Researcher: The target is the cobalt chelatase CbiK from Lactobacillales: MKSAILLASFGTTFKKTRELTIETIYQELKSAYPNWPIYQAYTSNIVRKRIQEHEGLTRLSPLEALQSLKAEGYQRVYIQPLHVINGSEVDKIYQARRETADQDFQVKIARPLLDIYEDYQDLLSVLDQDIQSLAQDEVMVYMAHGTQAPQFTSYVTLDYMLADKPAYVRCVESYPELEEDFIKDLRQKGIKTVHLRPLMLVAGDHAHNDMASEDPDSWQTQFENYGFHVMIHLEGLGEDPAIRQLYLKHLGELMEEDHAG

The starting nanobody is: QVQLQESGGGLEQPGGSLRLSCATSGVLSNIFKMGWYRQAPGKQRELVATFNRRGKARYADFVEGRFTISRDNAKNTVYLQMNGLRPEDTAVYYCHAYVLVDSMQVSEHYWGQGTQVTVSS

The two are predicted to dock like this:
């Protein structure tokens, strides 16, 4: 059965972070599956347009990639999403399957980083390595995108599971947002230093505009206005080999399940 | 895509008032933050005020309580009420929109053409 792997991410216009994250995962997949054709797609149409215009780099959408693979005679595609949560961007991958899959063209889609309970436990184990190094008067505040879709609850769940650790998840676009009362509560607990890091595959627009900038609404500025020392970590999740291995694990589980069935 | 059109600038005396308006085209629900910036001749563009989608306003220190940013969602318009005008407030004032697209993961920045505010000395 002619088969391929499709690595599907949101994408990024930041070339350096693309190389450290998405392209590194791609190379790790090539090493793990040396006899498999491996392709890439980006779910963001705006990112695809921008990288074509500015770099001359062409990346297909998930639909375009599946249509191309089907036309080339592939009979089965395994897709690994590089998204953190389910939601509208992952839905584009599922829609592309609905538009292309049939009796002769099978499309199997792995989990993003966070889907089942085990995924949360795995992510927490990775994050704990950084959290354990914090001094007693320090905390980590992770910046997540958030979402207006029901899957915002994934970030709520992760934050809840961090409740006994000096770490928090807050979102740019949805509950739980960075609120003034939260910042004041950290002051009342005697916290002196706040570490900021994106809970995102890549350190992209939000990390540079909303986390680590001089804008008065940036998280850095908001914490500094309350007297905190702020430590900035402009490193996406995908720069961590332990995170990249979780995506490989999800793909491997999907492929094993498919052989059993 | 958002288009922004400023109006309400003009010539005023020190201590006077002006109200700037920024009419927006496009879907306001996707706008993460609106703001006013200004640029005096030979100077860099600088923040005056911002208004986030939750209604929180923030102001540059030089505003010193003299300006108020506000929004009328029914008219798709953002305002800057400028009181206690000073000669150093003379500048071109730009409306700015920070929009999140592609599932709120890509930022886009839109600027109006600007409206001149002149405060006589």
């Amino acid at each position: 059965m002619k088969s391929a792997i499709l690595l599907a991410s949101f994408g990024t216009t930041f070339k350096k972070t693309r190389e450290l994250t998405i392209e590194t995962i791609y190379q790790e997949l090539k090493s793990a599956y040396p006899n498999w054709p491996i392709y890439q797609a980006y779910t963001s149409n705006i990112v695809r347009k921008r990288i074509q215009e500015h770099e001359g780099l062409t990346r297909l959408s998930p639909l375009e990639a599946l249509q191309s693979l089907k036309a080339e005679g592939y009979q089965r595609v395994y897709i690994q999403p590089l998204h953190v949560i389910n939601g509208s961007e992952v839905d584009k991958i599922y829609q592309a399957r609905r538009e292309t899959a049939d009796q002769d063209f099978q499309v199997k889609i792995a989990r993003p980083l966070l889907d089942i309970y085990e995924d949360y436990q795995d992510l927490l184990s990775v994050l704990d390595q950084d959290i354990q190094s914090l001094a007693q008067d320090e905390v980590m505040v992770y910046m997540a995108h958030g979402t207006q879709a029901p899957q915002f609850t994934s970030y709520v769940t992760l934050d809840y599971m961090l409740a006994d650790k000096p770490a928090y998840v807050r979102c740019v676009e949805s509950y739980p947002e960075l609120e003034e009362d939260f910042i004041k509560d950290l002051r009342q607990k005697g916290i002196k230093t706040v570490h900021l890091r994106p809970l995102m595959l890549v350190a992209g627009d939000h990390a540079h505009n909303d986390m680590a900038s001089e804008d008065p609404d940036s998280w850095q500025t908001q914490f500094e206005n309350y007297g905190f020392h702020v430590m900035i970590h402009l490193e996406g999740l995908g720069e961590d080999p332990a995170i990249r291995q979780l995506y490989l694990k999800h793909l491997g589980e999907l492929m094993e399940e498919d052989h059993a069935g | 895509q958002v288009q922004l059109q400023e109006s309400g600038g003009g010539l005023e005396q020190p201590g006077g008032s002006l109200r700037l308006s920024c009419a927006t085209s496009g879907v306001l629900s996707n706008i993460f933050k609106m703001g006013w910036y200004r640029q005096a001749p030979g100077k860099q563009r600088e923040l005056v005020a911002t208004f986030n989608r939750r209604g929180k306003a923030r102001y540059a220190d030089f505003v010193e309580g003299r300006f108020t940013i506000s929004r009328d969602n029914a008219k798709n318009t953002v305002y800057l009420q400028m009181n206690g005008l000073r000669p150093e407030d003379t500048a071109v004032y730009y409306c700015h929109a920070y929009v999140l697209v592609d599932s709120m993961q890509v930022s886009e920045h839109y600027w109006g053409q600007g409206t001149q505010v002149t405060v006589s000395s």

What does the site look like?

Modeller: It is largely acidic. With each chain numbered sequentially, not by an antibody scheme, the binder's CDR3 lies against target Phe10, Ile46, Glu89, His145, Asp205, His206 and Asp210. CDR1 and CDR2 reach target Glu173, Glu177, Glu180 and the stretch from Asp215 to Asp217. All structures and binding effects here are model predictions, so experiments might show something different.

Researcher: In the binder's CDR3, Gln105 rests against target Phe10 and His145 and hydrogen-bonds to that histidine. What does Gln105 to Tyr do?

Modeller: Predicted affinity is lower, and the design has no reliable docked position. A rigid aromatic ring may not fit where the slimmer, flexible glutamine does. The starting nanobody stays the parent, the best design so far, on which each substitution is made.

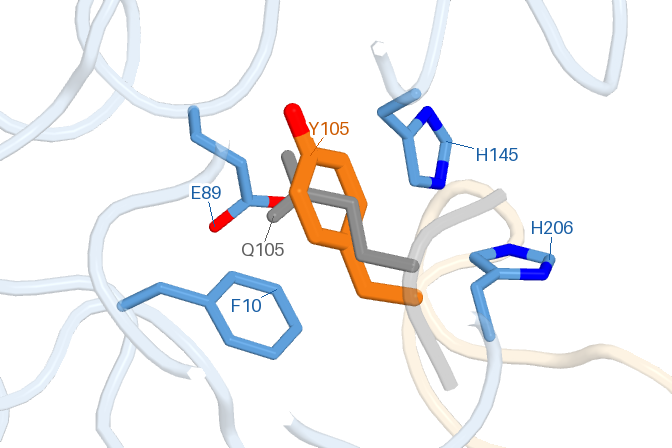
Gln105 to Tyr near target Phe10, Glu89, His145 and His206, with the old side chain gray, the new one orange and target residues blue. These views use one predicted model apiece and draw its polar contacts as dashes; the text counts only contacts that most of the models share.

Researcher: Binder Ser103 hydrogen-bonds to target Ser88 and Glu89. How does Ser103 to Ala fare?

Modeller: Predicted binding is reduced, with no trustworthy placement on the target. Alanine lacks the hydroxyl, so the loop plausibly loses a polar anchor. The serine stays.

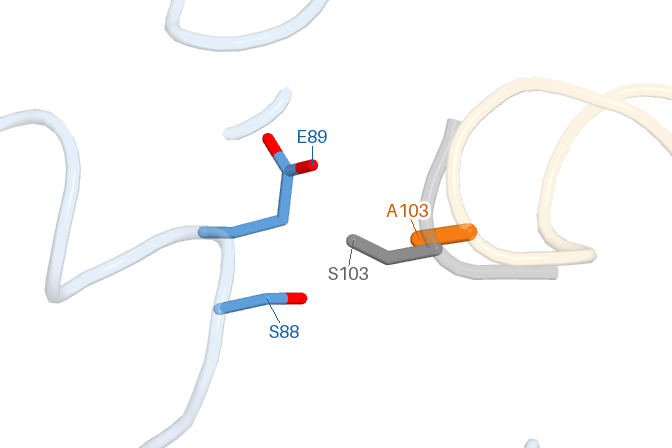
Ser103 to Ala beside target Ser88 and Glu89.

Researcher: And Ser103 to Lys, replacing those same bonds to Ser88 and Glu89 with a positive side chain?

Modeller: Predicted affinity falls, and the binding mode is again uncertain. Lysine could in principle pair with target Glu89, but it may be too long for this spot. The parent is unchanged.

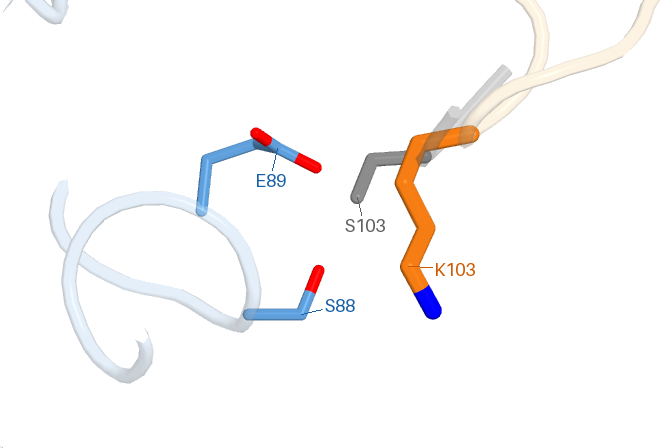
Ser103 to Lys beside target Ser88 and Glu89.

Researcher: What about Ser103 to Asp, a negative side chain where the serine touches Ser88 and Glu89?

Modeller: Predicted affinity is higher, and this becomes the parent. Asp103 leaves the serine's partners, lying against target Thr147 and hydrogen-bonding to it and to the backbone of Gln148. Binder Met104 also gains contact with Thr147. Meanwhile binder Arg53 loses its bond to the target Glu173 backbone, and binder Asp102 loosens against target Ser44 and Asn45. The position seems to suit a short polar group, with the carboxylate finding hydrogen-bond donors away from Glu89.

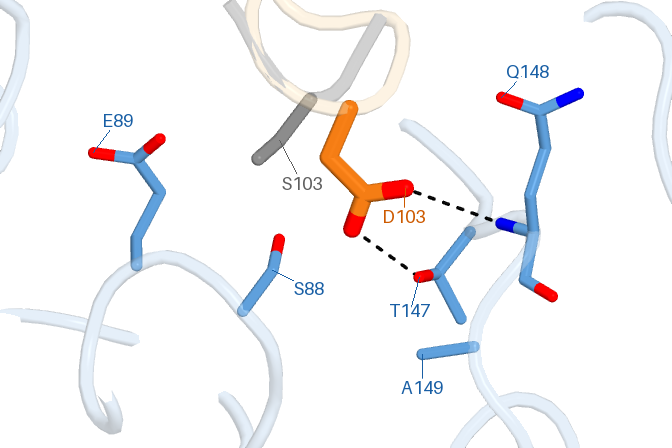
Ser103 to Asp among target Ser88, Glu89, Thr147, Gln148 and Ala149.

Researcher: Asn30 in CDR1 has no lasting contact with the target. What comes of Asn30 to Lys?

Modeller: Predicted binding is essentially unchanged. The lysine finds no stable partner either, which suggests that positive charge does little unless it reaches the target's acids. It is not carried forward.

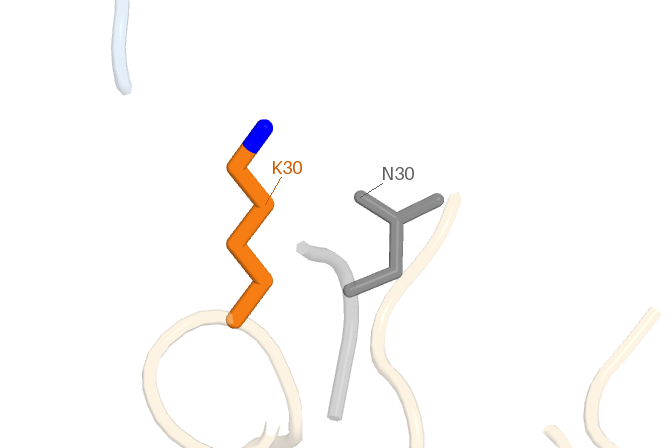
Asn30 to Lys, with the old binder laid onto the new pose and no target residue close enough to draw.

Researcher: Tyr98 in CDR3 leans on target Asp210 and hydrogen-bonds to it. What happens with Tyr98 to Arg?

Modeller: Predicted affinity rises, and Arg98 joins Asp103 in the parent. It forms salt bridges with target Asp205 and Asp210 and a hydrogen bond to His206. Its broad, positive guanidinium group probably suits this acidic patch better than a neutral hydroxyl. The gain comes even though binder Thr50 loses its bond to target Asp217, and binder Glu108 its salt bridge to target Arg50.

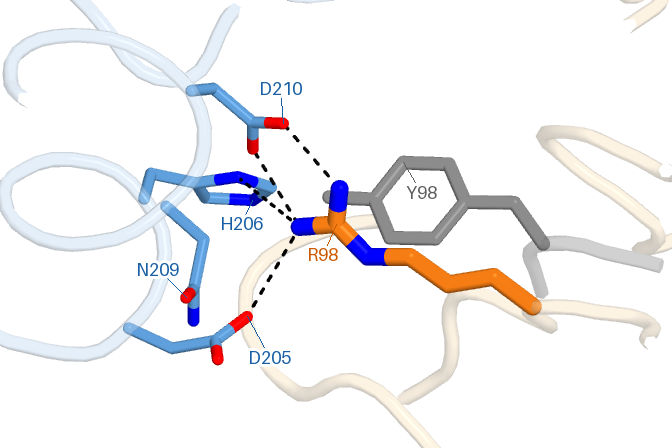
Tyr98 to Arg near target Asp205, His206, Asn209 and Asp210.

Researcher: Binder Met104 lies along target Gly146, Thr147, Gln148 and Glu173, and its backbone bonds to His206. How does Met104 to Asn compare?

Modeller: This design has lower predicted affinity, so methionine stays. Asn104 keeps the backbone bond and the contact with Glu173, but no longer touches Gly146 through Gln148. The shorter, polar side chain likely leaves uncovered a surface that methionine fills.

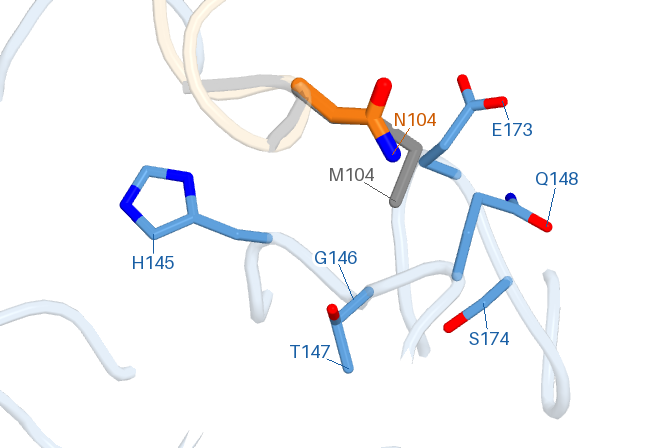
Met104 to Asn near target Gly146, Thr147, Gln148 and Glu173.

Researcher: With Asp103 and Arg98 in place, binder Gln105 still touches target Phe10 and bonds to His145. What does Gln105 to Tyr do in this parent?

Modeller: Predicted binding is greatly reduced, and no dependable pose emerges. The changes nearby evidently do not make tyrosine acceptable, which fits the idea of limited room here. Glutamine is retained.

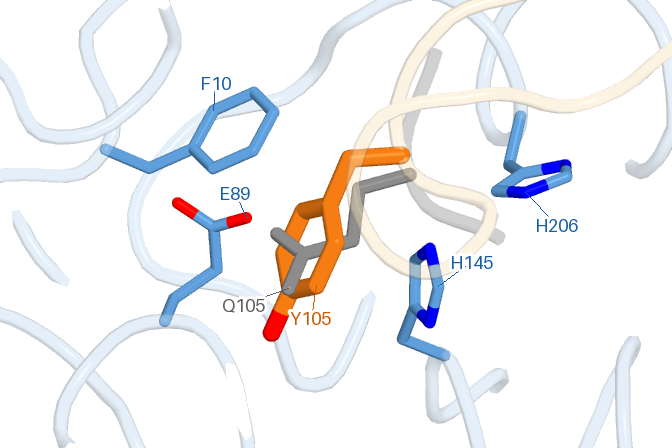
Gln105 to Tyr near target Phe10, Glu89, His145 and His206.

Researcher: Binder Asp102 touches target Phe10 and hydrogen-bonds to Ser44, while sitting near the like-charged Glu89. What about Asp102 to His?

Modeller: Predicted affinity falls sharply, and the substitution is dropped. The complex is too uncertain to read contacts from. Histidine removes the like charge, but I infer that the carboxylate's bonding matters more, or that the ring fits poorly.

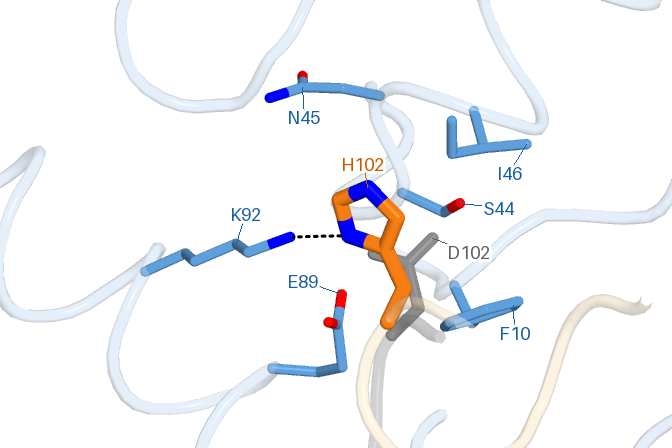
Asp102 to His among target Phe10, Ser44, Asn45, Ile46, Glu89 and Lys92.

Researcher: And Asp102 to Glu, lengthening the side chain that meets Phe10 and Ser44?

Modeller: Predicted binding is improved, making this the parent. Glu102 keeps the bond to target Ser44, nestles against Phe10, Ser44 and Ile46, and hydrogen-bonds to the backbone of Asn45 and Ile46. It also forms a salt bridge with target Lys92. The extra methylene probably brings these partners within reach, outweighing the repulsion from Glu89, which is still close.

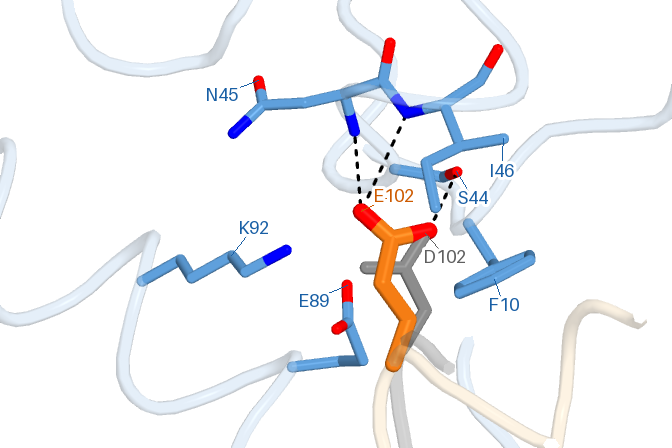
Asp102 to Glu among target Phe10, Ser44, Asn45, Ile46, Glu89 and Lys92.

Researcher: Over in CDR2, Arg58 lies against target Pro216 and Asp217 and forms a salt bridge with the aspartate. What is the effect of Arg58 to Lys?

Modeller: Predicted affinity is about the same, so the parent keeps arginine. Lys58 touches only Pro216. Since the salt bridge disappears at no clear cost, it may contribute little.

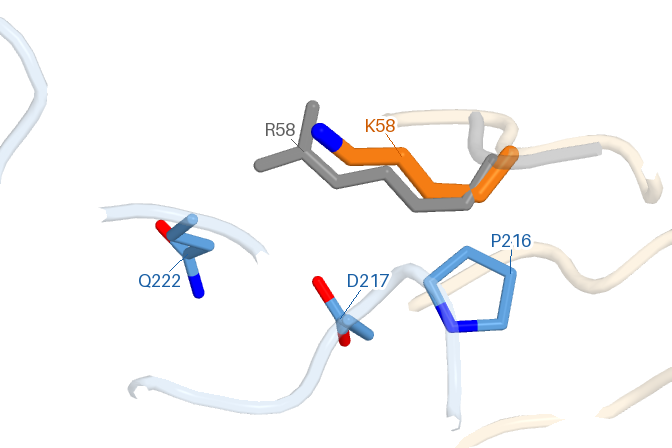
Arg58 to Lys near target Pro216, Asp217 and Gln222.

Researcher: Binder Arg98 pairs with target Asp205 and Asp210. How does Arg98 to Leu turn out?

Modeller: Predicted affinity is lower, and arginine stays. Leu98 makes no persistent contact with the target. Elsewhere, binder Thr50 regains its bond to target Asp217, binder Arg58 trades target Pro216 for Gln222, and binder Met104 trades target Gly146 for Ser174. Taken with the tyrosine, this suggests that the patch rewards a long, positive side chain over hydrophobic bulk.

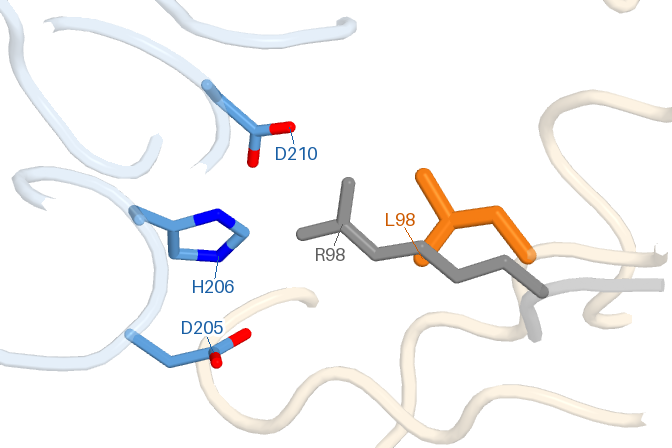
Arg98 to Leu near target Asp205, His206 and Asp210.

Researcher: Asn52 in CDR2 only grazes target Asp217. What does Asn52 to Gln do?

Modeller: It leaves predicted binding roughly unchanged and is not kept. Gln52 settles against Asp217, and binder Arg54 gains a hydrogen bond to the target Glu173 backbone. The contacts do not explain why these additions bring no clear benefit.

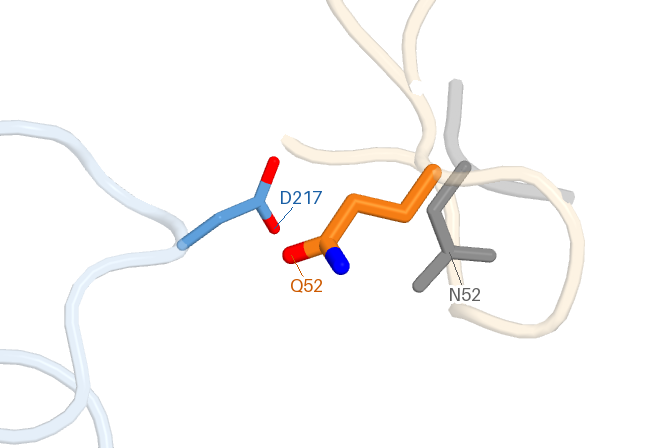
Asn52 to Gln beside target Asp217.

Researcher: Binder Arg58 still touches target Pro216 and pairs with Asp217. What about Arg58 to Phe?

Modeller: Predicted affinity rises, and this design becomes the parent. Phe58 lies across target Pro216, Asp217 and Gln222. It cannot form the salt bridge, and binder Lys33 also loses its own to target Asp215. Aromatic rings often sit well against proline, so surface coverage likely matters more here than charge, consistent with lysine doing about as well as arginine.

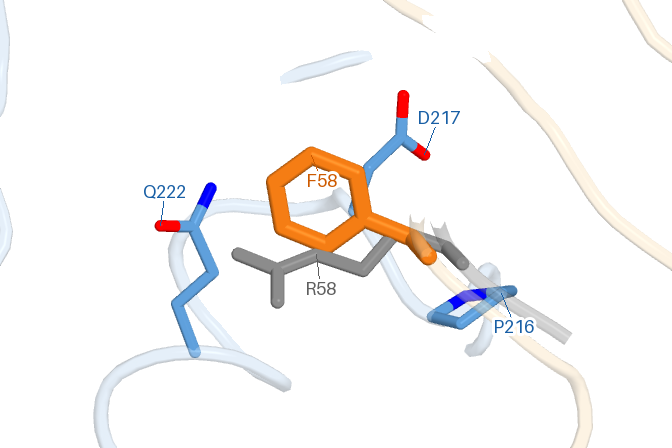
Arg58 to Phe near target Pro216, Asp217 and Gln222.

Researcher: Which design is best overall?

Modeller: The one combining Arg58 to Phe, Tyr98 to Arg, Asp102 to Glu and Ser103 to Asp. Its predicted affinity is far higher than the starting nanobody's, and its interface is modelled with confidence. Its sequence is: QVQLQESGGGLEQPGGSLRLSCATSGVLSNIFKMGWYRQAPGKQRELVATFNRRGKAFYADFVEGRFTISRDNAKNTVYLQMNGLRPEDTAVYYCHARVLVEDMQVSEHYWGQGTQVTVSS

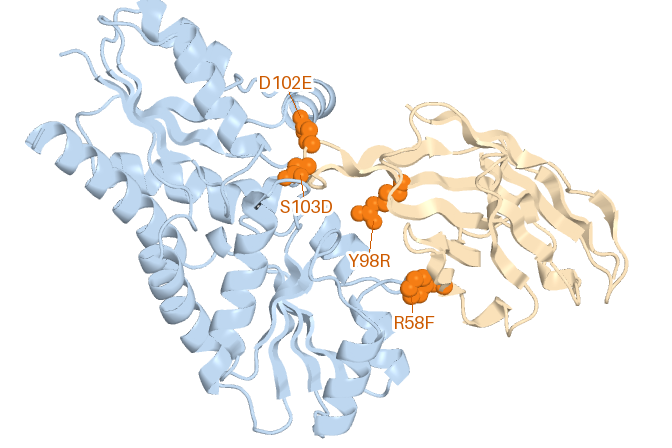
The whole final complex, with the target pale blue, the binder pale orange and the side chains that differ from the start as orange spheres.

Researcher: So what does this target want from a binder?

Modeller: The predictions favor a CDR3 matched to its immediate surroundings, even where that means adding an acid to an acidic site. They favor arginine at binder position 98, for target Asp205 and Asp210; glutamate at 102, reaching target Ser44, the adjoining backbone and Lys92; and aspartate at 103, for target Thr147 and Gln148. They also favor keeping binder Met104 along target Gly146 to Gln148, and binder Gln105 against target Phe10 and His145.

Outside CDR3, they favor phenylalanine at 58, over target Pro216. Binder Lys33, Arg53, Arg54 and Lys56 pair with target Asp217, Glu173, Glu177 and Glu180 respectively, though no substitution tests their worth.

The predictions argue against leucine at 98, histidine at 102, alanine or lysine at 103, asparagine at 104 and tyrosine at 105. Extra charge at 30 or extra length at 52 offers no clear predicted gain.